The target was a Roadblock/LAMTOR2 domain-containing protein from a Planctomycetota bacterium.

Target sequence: MERILIDLNQVAGVKGSMVVTKEGVVVAEALGPDLETESVAAVSSHVIQVAERALESLGRSAFEQFTMTSAHGRMVFVNLDVGYLVVITKMEMRLEQVAIEVESAARKIRGMGKRI

Starting antibody Fv, numbered sequentially along each chain: VH: QVQLVQSGAEVKKPGSSVKVSCKASGGSFSGHFYGWVRQAPGQGLEWVGSVFPYFNSANYARKFQGRVTITADKSSNIAYMELTSLRFEDTAVYYCARATRLNKSGDPGKAHLVMDVWGQGTTVTVSS VL: QSALTQPPSASGSPGQSVTISCTGTYNDIGDYTAVSWYQQHAGKVPKLMIFEDSNRPSGVPDRFSGSKSGNTASLTVSGLQAEDEADYYCSSSGRLSPIIVFGGGTKLTVL

Here is the predicted structure of the unmutated complex.
Amino acid sequence: MERILIDLNQVAGVKGSMVVTKEGVVVAEALGPDLETESVAAVSSHVIQVAERALESLGRSAFEQFTMTSAHGRMVFVNLDVGYLVVITKMEMRLEQVAIEVESAARKIRGMGKRI
Amino acid sequence: QVQLVQSGAEVKKPGSSVKVSCKASGGSFSGHFYGWVRQAPGQGLEWVGSVFPYFNSANYARKFQGRVTITADKSSNIAYMELTSLRFEDTAVYYCARATRLNKSGDPGKAHLVMDVWGQGTTVTVSS
Amino acid sequence: QSALTQPPSASGSPGQSVTISCTGTYNDIGDYTAVSWYQQHAGKVPKLMIFEDSNRPSGVPDRFSGSKSGNTASLTVSGLQAEDEADYYCSSSGRLSPIIVFGGGTKLTVL
């Protein structure tokens, strides 16, 4: 898994990536020196659980993907079944490229979930 | 309700390898961490590492980095620990345990792992 | 070498209270970590007694209590009974971390 996250981080505009449980426990991370693991995992857990609770109140079970945009960058959240891919990007990274690279990484990680 | 059943005792020579298994039953397997803890004769508990079975993603204690491989097989609900280049000091009981979050605070950003279900242990003896 | 420091032994008479300490660095025991305590009788597997510093799992008697202050966690066993004679291990994990560390253990003797 770490290789997939490291490769994703080679894409221009990607600041870091991690796979985390809904409770925020880190499964794997490749965060750059500017990102604190505990802070990213805690924020991710909170956001994921709020999003799921909101969808549950509408009779939905889970999100597939969403993006949060701030003045300092974007956070992309991808549901991987029992975990979540979190990708942090610069504002300058094109949204089209973000979607392509995140989907590619998510596909590889889901492939790991199907291996024996 | 979850039960962890480990493979039987092993006697190994120095420089060889051992692979211990841990079969989970009675609950979900792939969405929990499974940890390995060893205890040498007359000594304390020592965390070796853990795996998250769904992604087969492992974390190791620095002391064991390079000699241990922890994996999981989701189709059979079995976690494995393989320790290579065995030494006399690797003689120990090796426990597997399910690591989970028990959360009384209700704050999702305060998750902490605890080992709430333990296997019976596997004695590994390294002797010449 | 253990990341957490416990006294190697402790003792008390039946009915008394005994406190076992567990000390670490701030990164091991501090504001962003949680301490657990495990009981292990001779020849048996460890059993979780305390989690998140002071909470008891279902089935653990309320005479077992835990606390944390500064860089020190404590397990207190009140109303000491003969069956409390065992080894006790503190353990800590960081908030959101998959890493777990153990103390060296304390042998509790009931006199």

All structures and outcomes described here were computed, and none was measured in an experiment.

## Step 1: CDR-H2 and CDR-L3

VH Y54K with VL R95K/L96V gave a large predicted loss against the starting baseline and was discarded. VH Y54 had hydrogen-bonded to target D81 and rested against V82 and G113. VL L96 had contacted target G24, A41 and A42, while VL R95 only grazed E38. Losing the aromatic ring may have mattered, but the variant could not be placed reliably and no substitution was isolated.

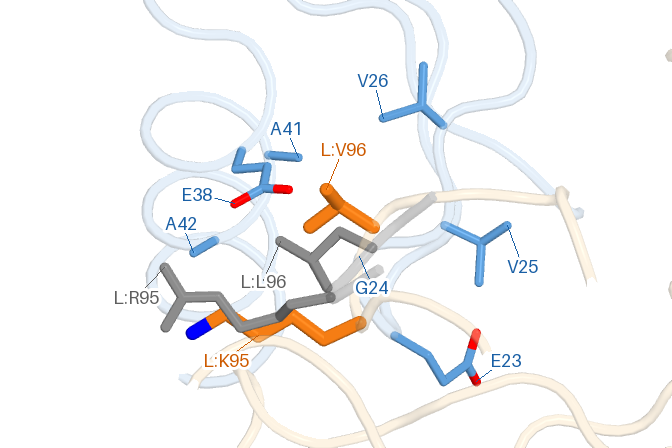
VL R95K/L96V near target V26, E38 and A42, with old side chains gray, new ones orange and target residues blue. In every panel, a dashed line is a polar contact in that particular model; some don't hold up in repeat predictions, and the text doesn't count them.

## Step 2: CDR-H3

VH R101P was predicted to bind more tightly and became the baseline. Arginine had packed against target E23, and proline also reached T21. Its compact ring may have suited this surface while stiffening the loop. Contacts shifted elsewhere too: VH A111 moved from target E23 to G24, and VL R95 took over from VL L96 a backbone hydrogen bond with target V26.

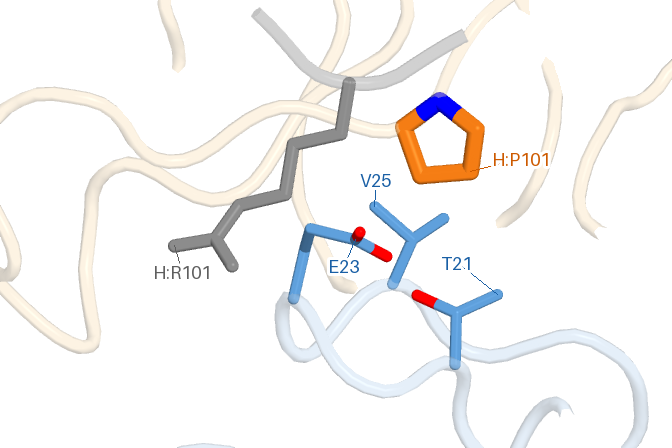
VH R101P beside target T21, E23 and V25, with the old binder laid onto the new pose.

## Step 3: Three loops

VH G31T/P101S with VL L96F left predicted affinity about level, so the baseline stayed. VH T31 packed against target V82, VH S101 hydrogen-bonded to T21 and E23, and VL F96 lay against E38, A41 and A42. These additions may have been offset as VH F52 lost target V82 and VH F55 lost L80.

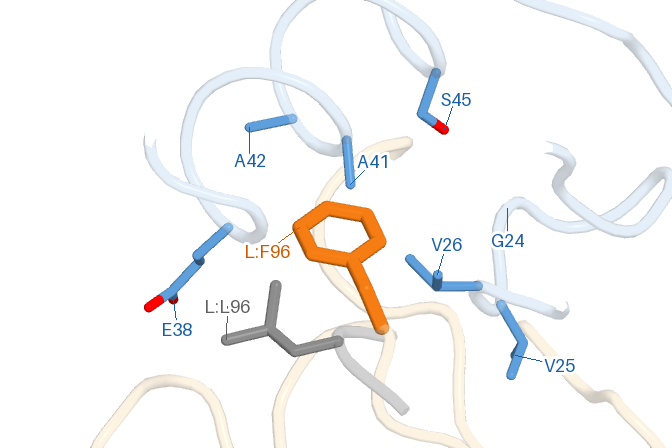
VL L96F near target V26, E38, A41 and A42.

## Step 4: CDR-H1

VH G31I was expected to hurt and was dropped. Isoleucine packed against target V82, which glycine had only brushed, but VH F55 lost target L80. That trade also occurred in step 3 without a net penalty, so the contacts did not fully explain the outcome.

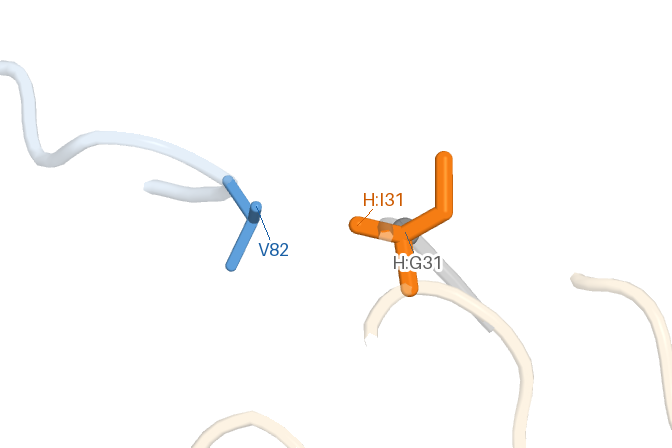
VH G31I next to target V82.

## Step 5: CDR-H2 and CDR-H3

With VH F55N/P101V/A111M, predicted affinity fell sharply, and the baseline was retained. No dependable binding pose emerged. VH F55 had occupied a hydrophobic patch formed by target M1, V19, L80, V82 and I109, a poor setting for a small polar asparagine. However, the proline beside target T21 and the alanine against G24 had also changed, so the cause remained uncertain.

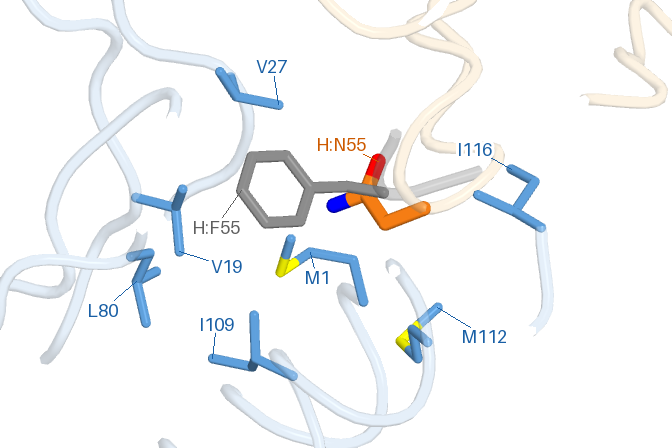
VH F55N near target M1, V19, L80 and I109, with the variant laid onto the earlier pose.

## Step 6: CDR-L3

VL L96G was a predicted gain and was carried forward. Leucine had leaned on target T37 and E38. Glycine gave up that packing and took back from VL R95 the backbone hydrogen bond with target V26, while VH S57 bonded to the backbone of target V27. Leucine had made the V26 bond in the starting design, so the benefit may have come from letting the loop settle with less bulk.

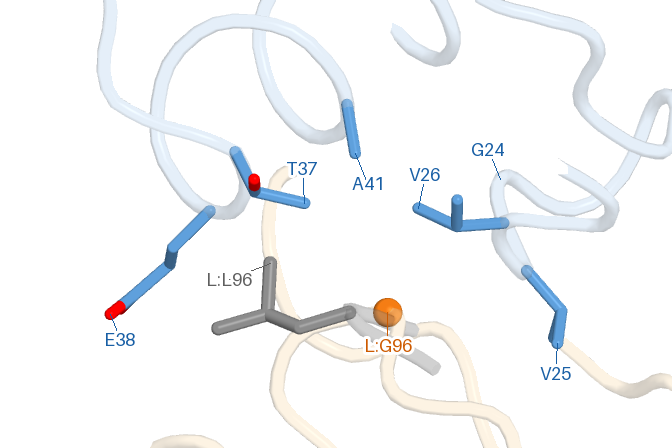
VL L96G near target V26, T37 and E38.

## Step 7: CDR-L1

VL Y32G made no appreciable predicted difference and was not kept. Neither residue touched the target consistently. VH Y54 lost target G113 and VH P101 lost T21, apparently at little cost.

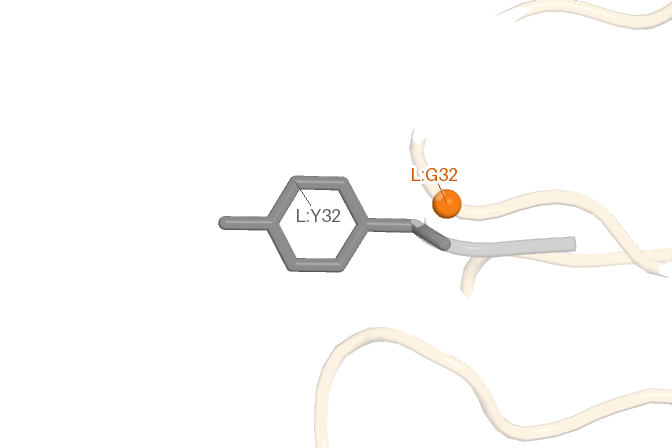
VL Y32G, with no target residue close enough to draw.

## Step 8: Three loops

VH G31S/P101R/L102Y with VL P98L was far inferior by the score and was rejected. The model found no trustworthy pose. Restoring arginine undid step 2, removing a proline that now contacted target T21, E23 and V25. Yet the starting design had tolerated arginine, so the other substitutions, all at the fringe of the interface, probably contributed.

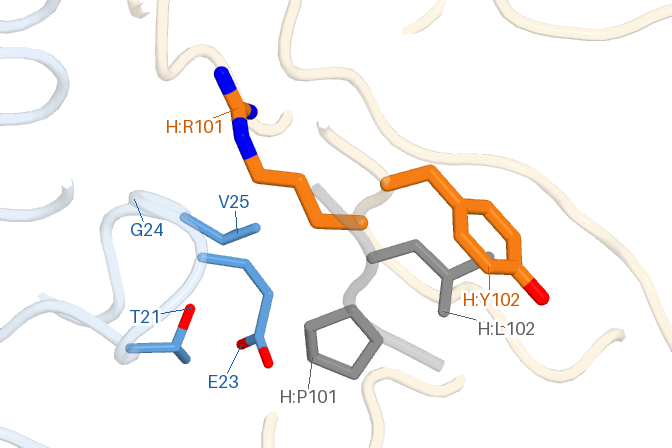
VH P101R/L102Y near target T21, E23, G24 and V25.

## Step 9: CDR-H3 and CDR-L1

VH G109S/A111T with VL T33S was predicted to bind more weakly, leaving the baseline in place. VH T111 kept alanine's contacts with target G24 and V25 and added a hydrogen bond to the E23 backbone. Neither new serine made a lasting contact, and nothing in these changes clearly explained the decline.

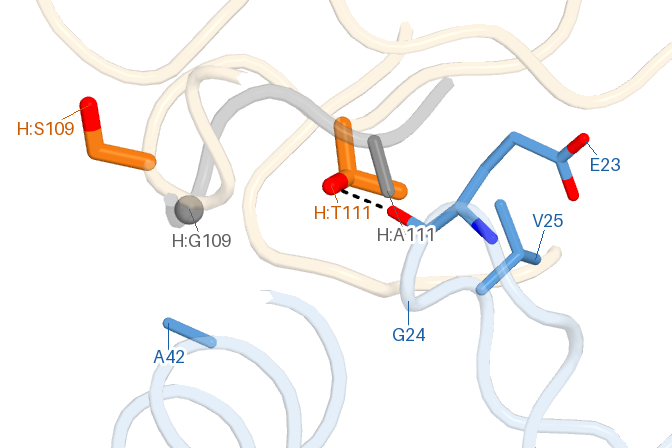
VH G109S/A111T near target E23, G24, V25 and A42.

## Step 10: CDR-H3

VH A111T alone was also a predicted loss and was set aside. The threonine hydroxyl could donate a hydrogen bond, and the residue again bonded to the backbone of target E23. However, VH N103 lost its own bond and packing there. The new bond seemed to replace an existing one, although that did not explain step 9, where VH N103 lost no contact.

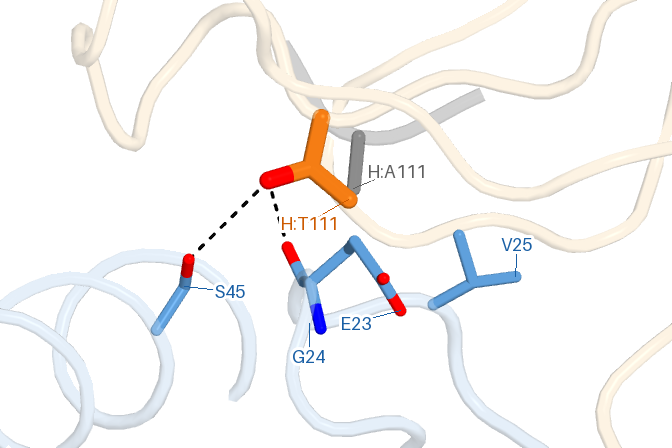
VH A111T beside target E23, G24 and V25.

## Step 11: CDR-H2 and CDR-L3

Predicted affinity fell steeply with VH F55E/N59V and VL R95K/P98Y, which were discarded. The complex could not be modelled with confidence. Glutamate would have brought a charge into the hydrophobic patch around target V19, L80 and I109, and lysine replaced an arginine that had formed a salt bridge with target E38. Both were plausible causes, but neither was tested alone.

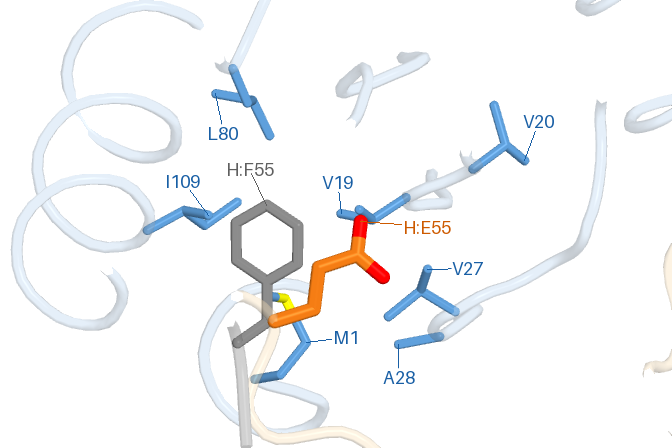
VH F55E near target M1, V19, L80 and I109, with the variant laid onto the earlier pose.

## Step 12: CDR-L2

VL N55G was expected neither to help nor to hurt, and the baseline stood. The position had no stable contact with the target before or after.

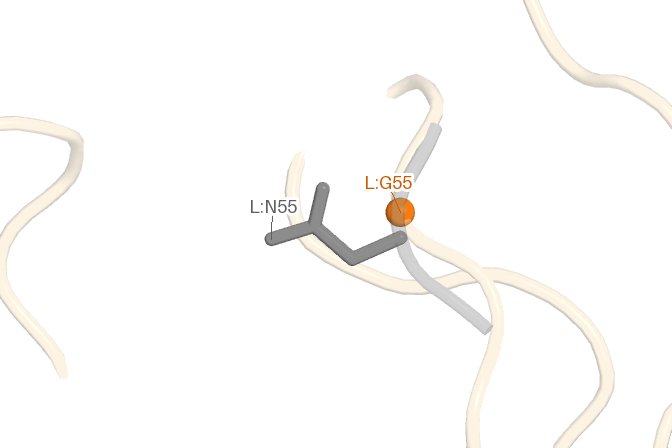
VL N55G, with no target residue in drawing range.

## Step 13: CDR-H1 and CDR-H3

With VH S28T/G31T/L102K/G109S, predicted affinity rose, and this design became the baseline. VH T31 packed against target V82 and VH S109 against H46, while VH positions 28 and 102 remained peripheral. VH G106 and P108 also engaged target Q49, although VH F55 lost V19 and L80. A closer fit of CDR-H3 along the target helix may have helped, but no single substitution could be credited.

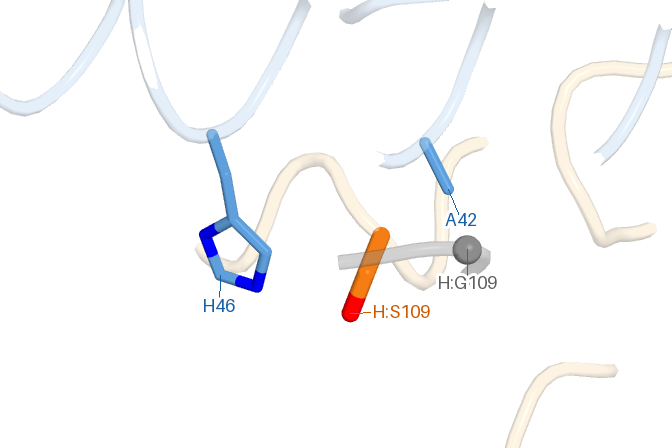
VH G109S near target A42 and H46.

## Step 14: CDR-H2

VH S57I was inferior by the score and was not adopted. Serine had lightly touched target M1, E2 and V27, whereas isoleucine packed against M1 and V27. The added contact did not account for the loss, though a bulky side chain may have fitted this spot poorly.

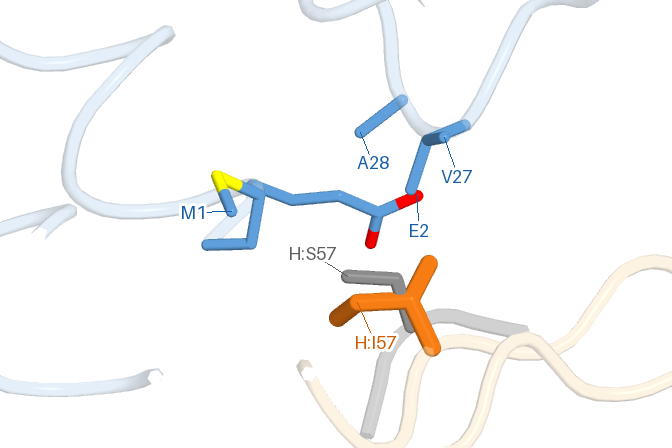
VH S57I near target M1, E2, V27 and A28.

## Step 15: CDR-H3 and CDR-L3

VH K102T/A111T with VL G94R was expected to help and replaced the baseline. Where glycine had made no contact, VL R94 formed a salt bridge with target E38. VH T102 stayed clear of the target, and VH S109 gained a hydrogen bond to target H46. VH T111 again bonded to the target E23 backbone as VH N103 let go. Since A111T had been unfavorable alone, the new charge pair was a plausible source of the gain, though it was not isolated.

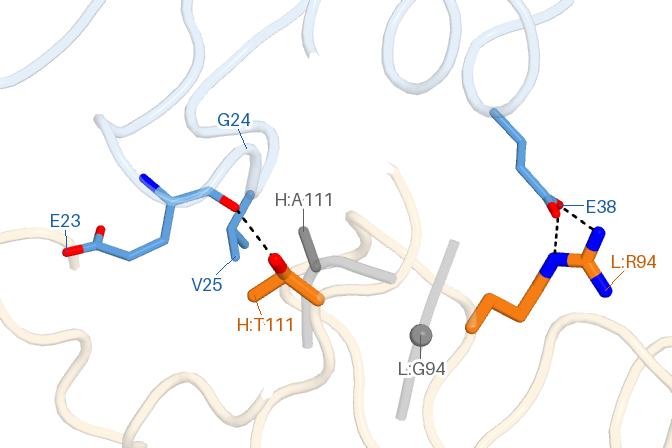
VH A111T and VL G94R near target E23, G24, V25 and E38.

## Step 16: Three loops

VH S57L/S109G/L113F with VL G96L was predicted to bind more weakly and was dropped. Glycine at VH 109 gave up the hydrogen bond to target H46, and VH F113 merely kept leucine's contact with V25. VH L57 packed against target M1 and V27, and VL L96 against G24, A41 and A42. Extra bulk at those two positions had been unfavorable in the comparisons of steps 14 and 6, and may have been so again.

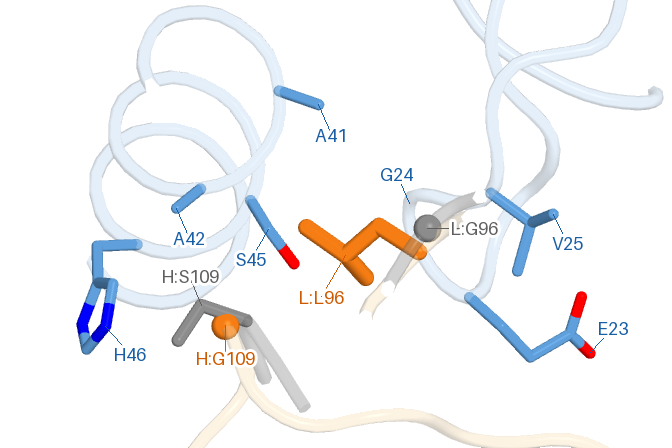
VH S109G and VL G96L near target G24, A41, A42 and H46.

## What the predictions favored

The best design came from step 15 and carried VH S28T/G31T/R101P/L102T/G109S/A111T with VL G94R/L96G. It had a confidently modelled interface and was predicted to bind far more tightly than the starting antibody.

Final sequence: VH: QVQLVQSGAEVKKPGSSVKVSCKASGGTFSTHFYGWVRQAPGQGLEWVGSVFPYFNSANYARKFQGRVTITADKSSNIAYMELTSLRFEDTAVYYCARATPTNKSGDPSKTHLVMDVWGQGTTVTVSS VL: QSALTQPPSASGSPGQSVTISCTGTYNDIGDYTAVSWYQQHAGKVPKLMIFEDSNRPSGVPDRFSGSKSGNTASLTVSGLQAEDEADYYCSSSRRGSPIIVFGGGTKLTVL

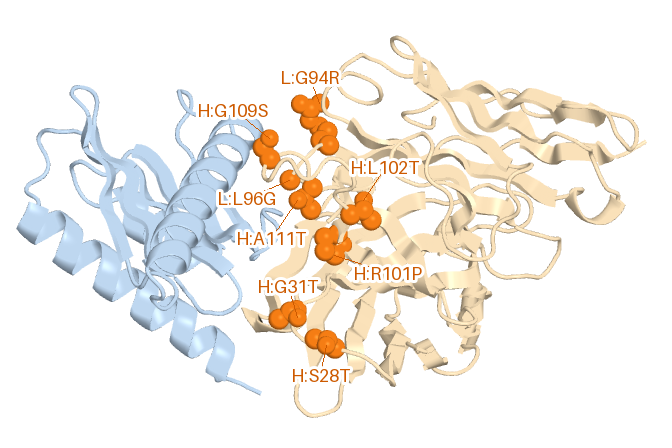
The final complex, with the target pale blue, the binder pale orange and side chains that differ from the start as orange spheres.

The predictions favored aromatic side chains over the target's hydrophobic surface: VH F33 and F52 against T21 and V27, VH Y54 against V82 and G113, and VH F55 against M1, V82 and I109. Every variant with a polar or charged replacement at VH 54 or 55 fared much worse, though each carried other substitutions.

Around the target loop from E23 to V26, they favored proline at VH 101 and glycine at VL 96, each supported by a single substitution, with VH L113 covering V25. Along the target helix, the best design placed arginines at VL 94 and 95 against E38, serine at VH 109 against H46, and VH P108 against S45 and Q49. These polar and close-fitting choices appeared to suit the helix but were not tested individually.

The predictions argued against large aliphatic side chains at VH 57, isoleucine at VH 31, leucine at VL 96 and threonine at VH 111 as a lone change. Added packing or a new hydrogen bond was not enough by itself to raise predicted affinity.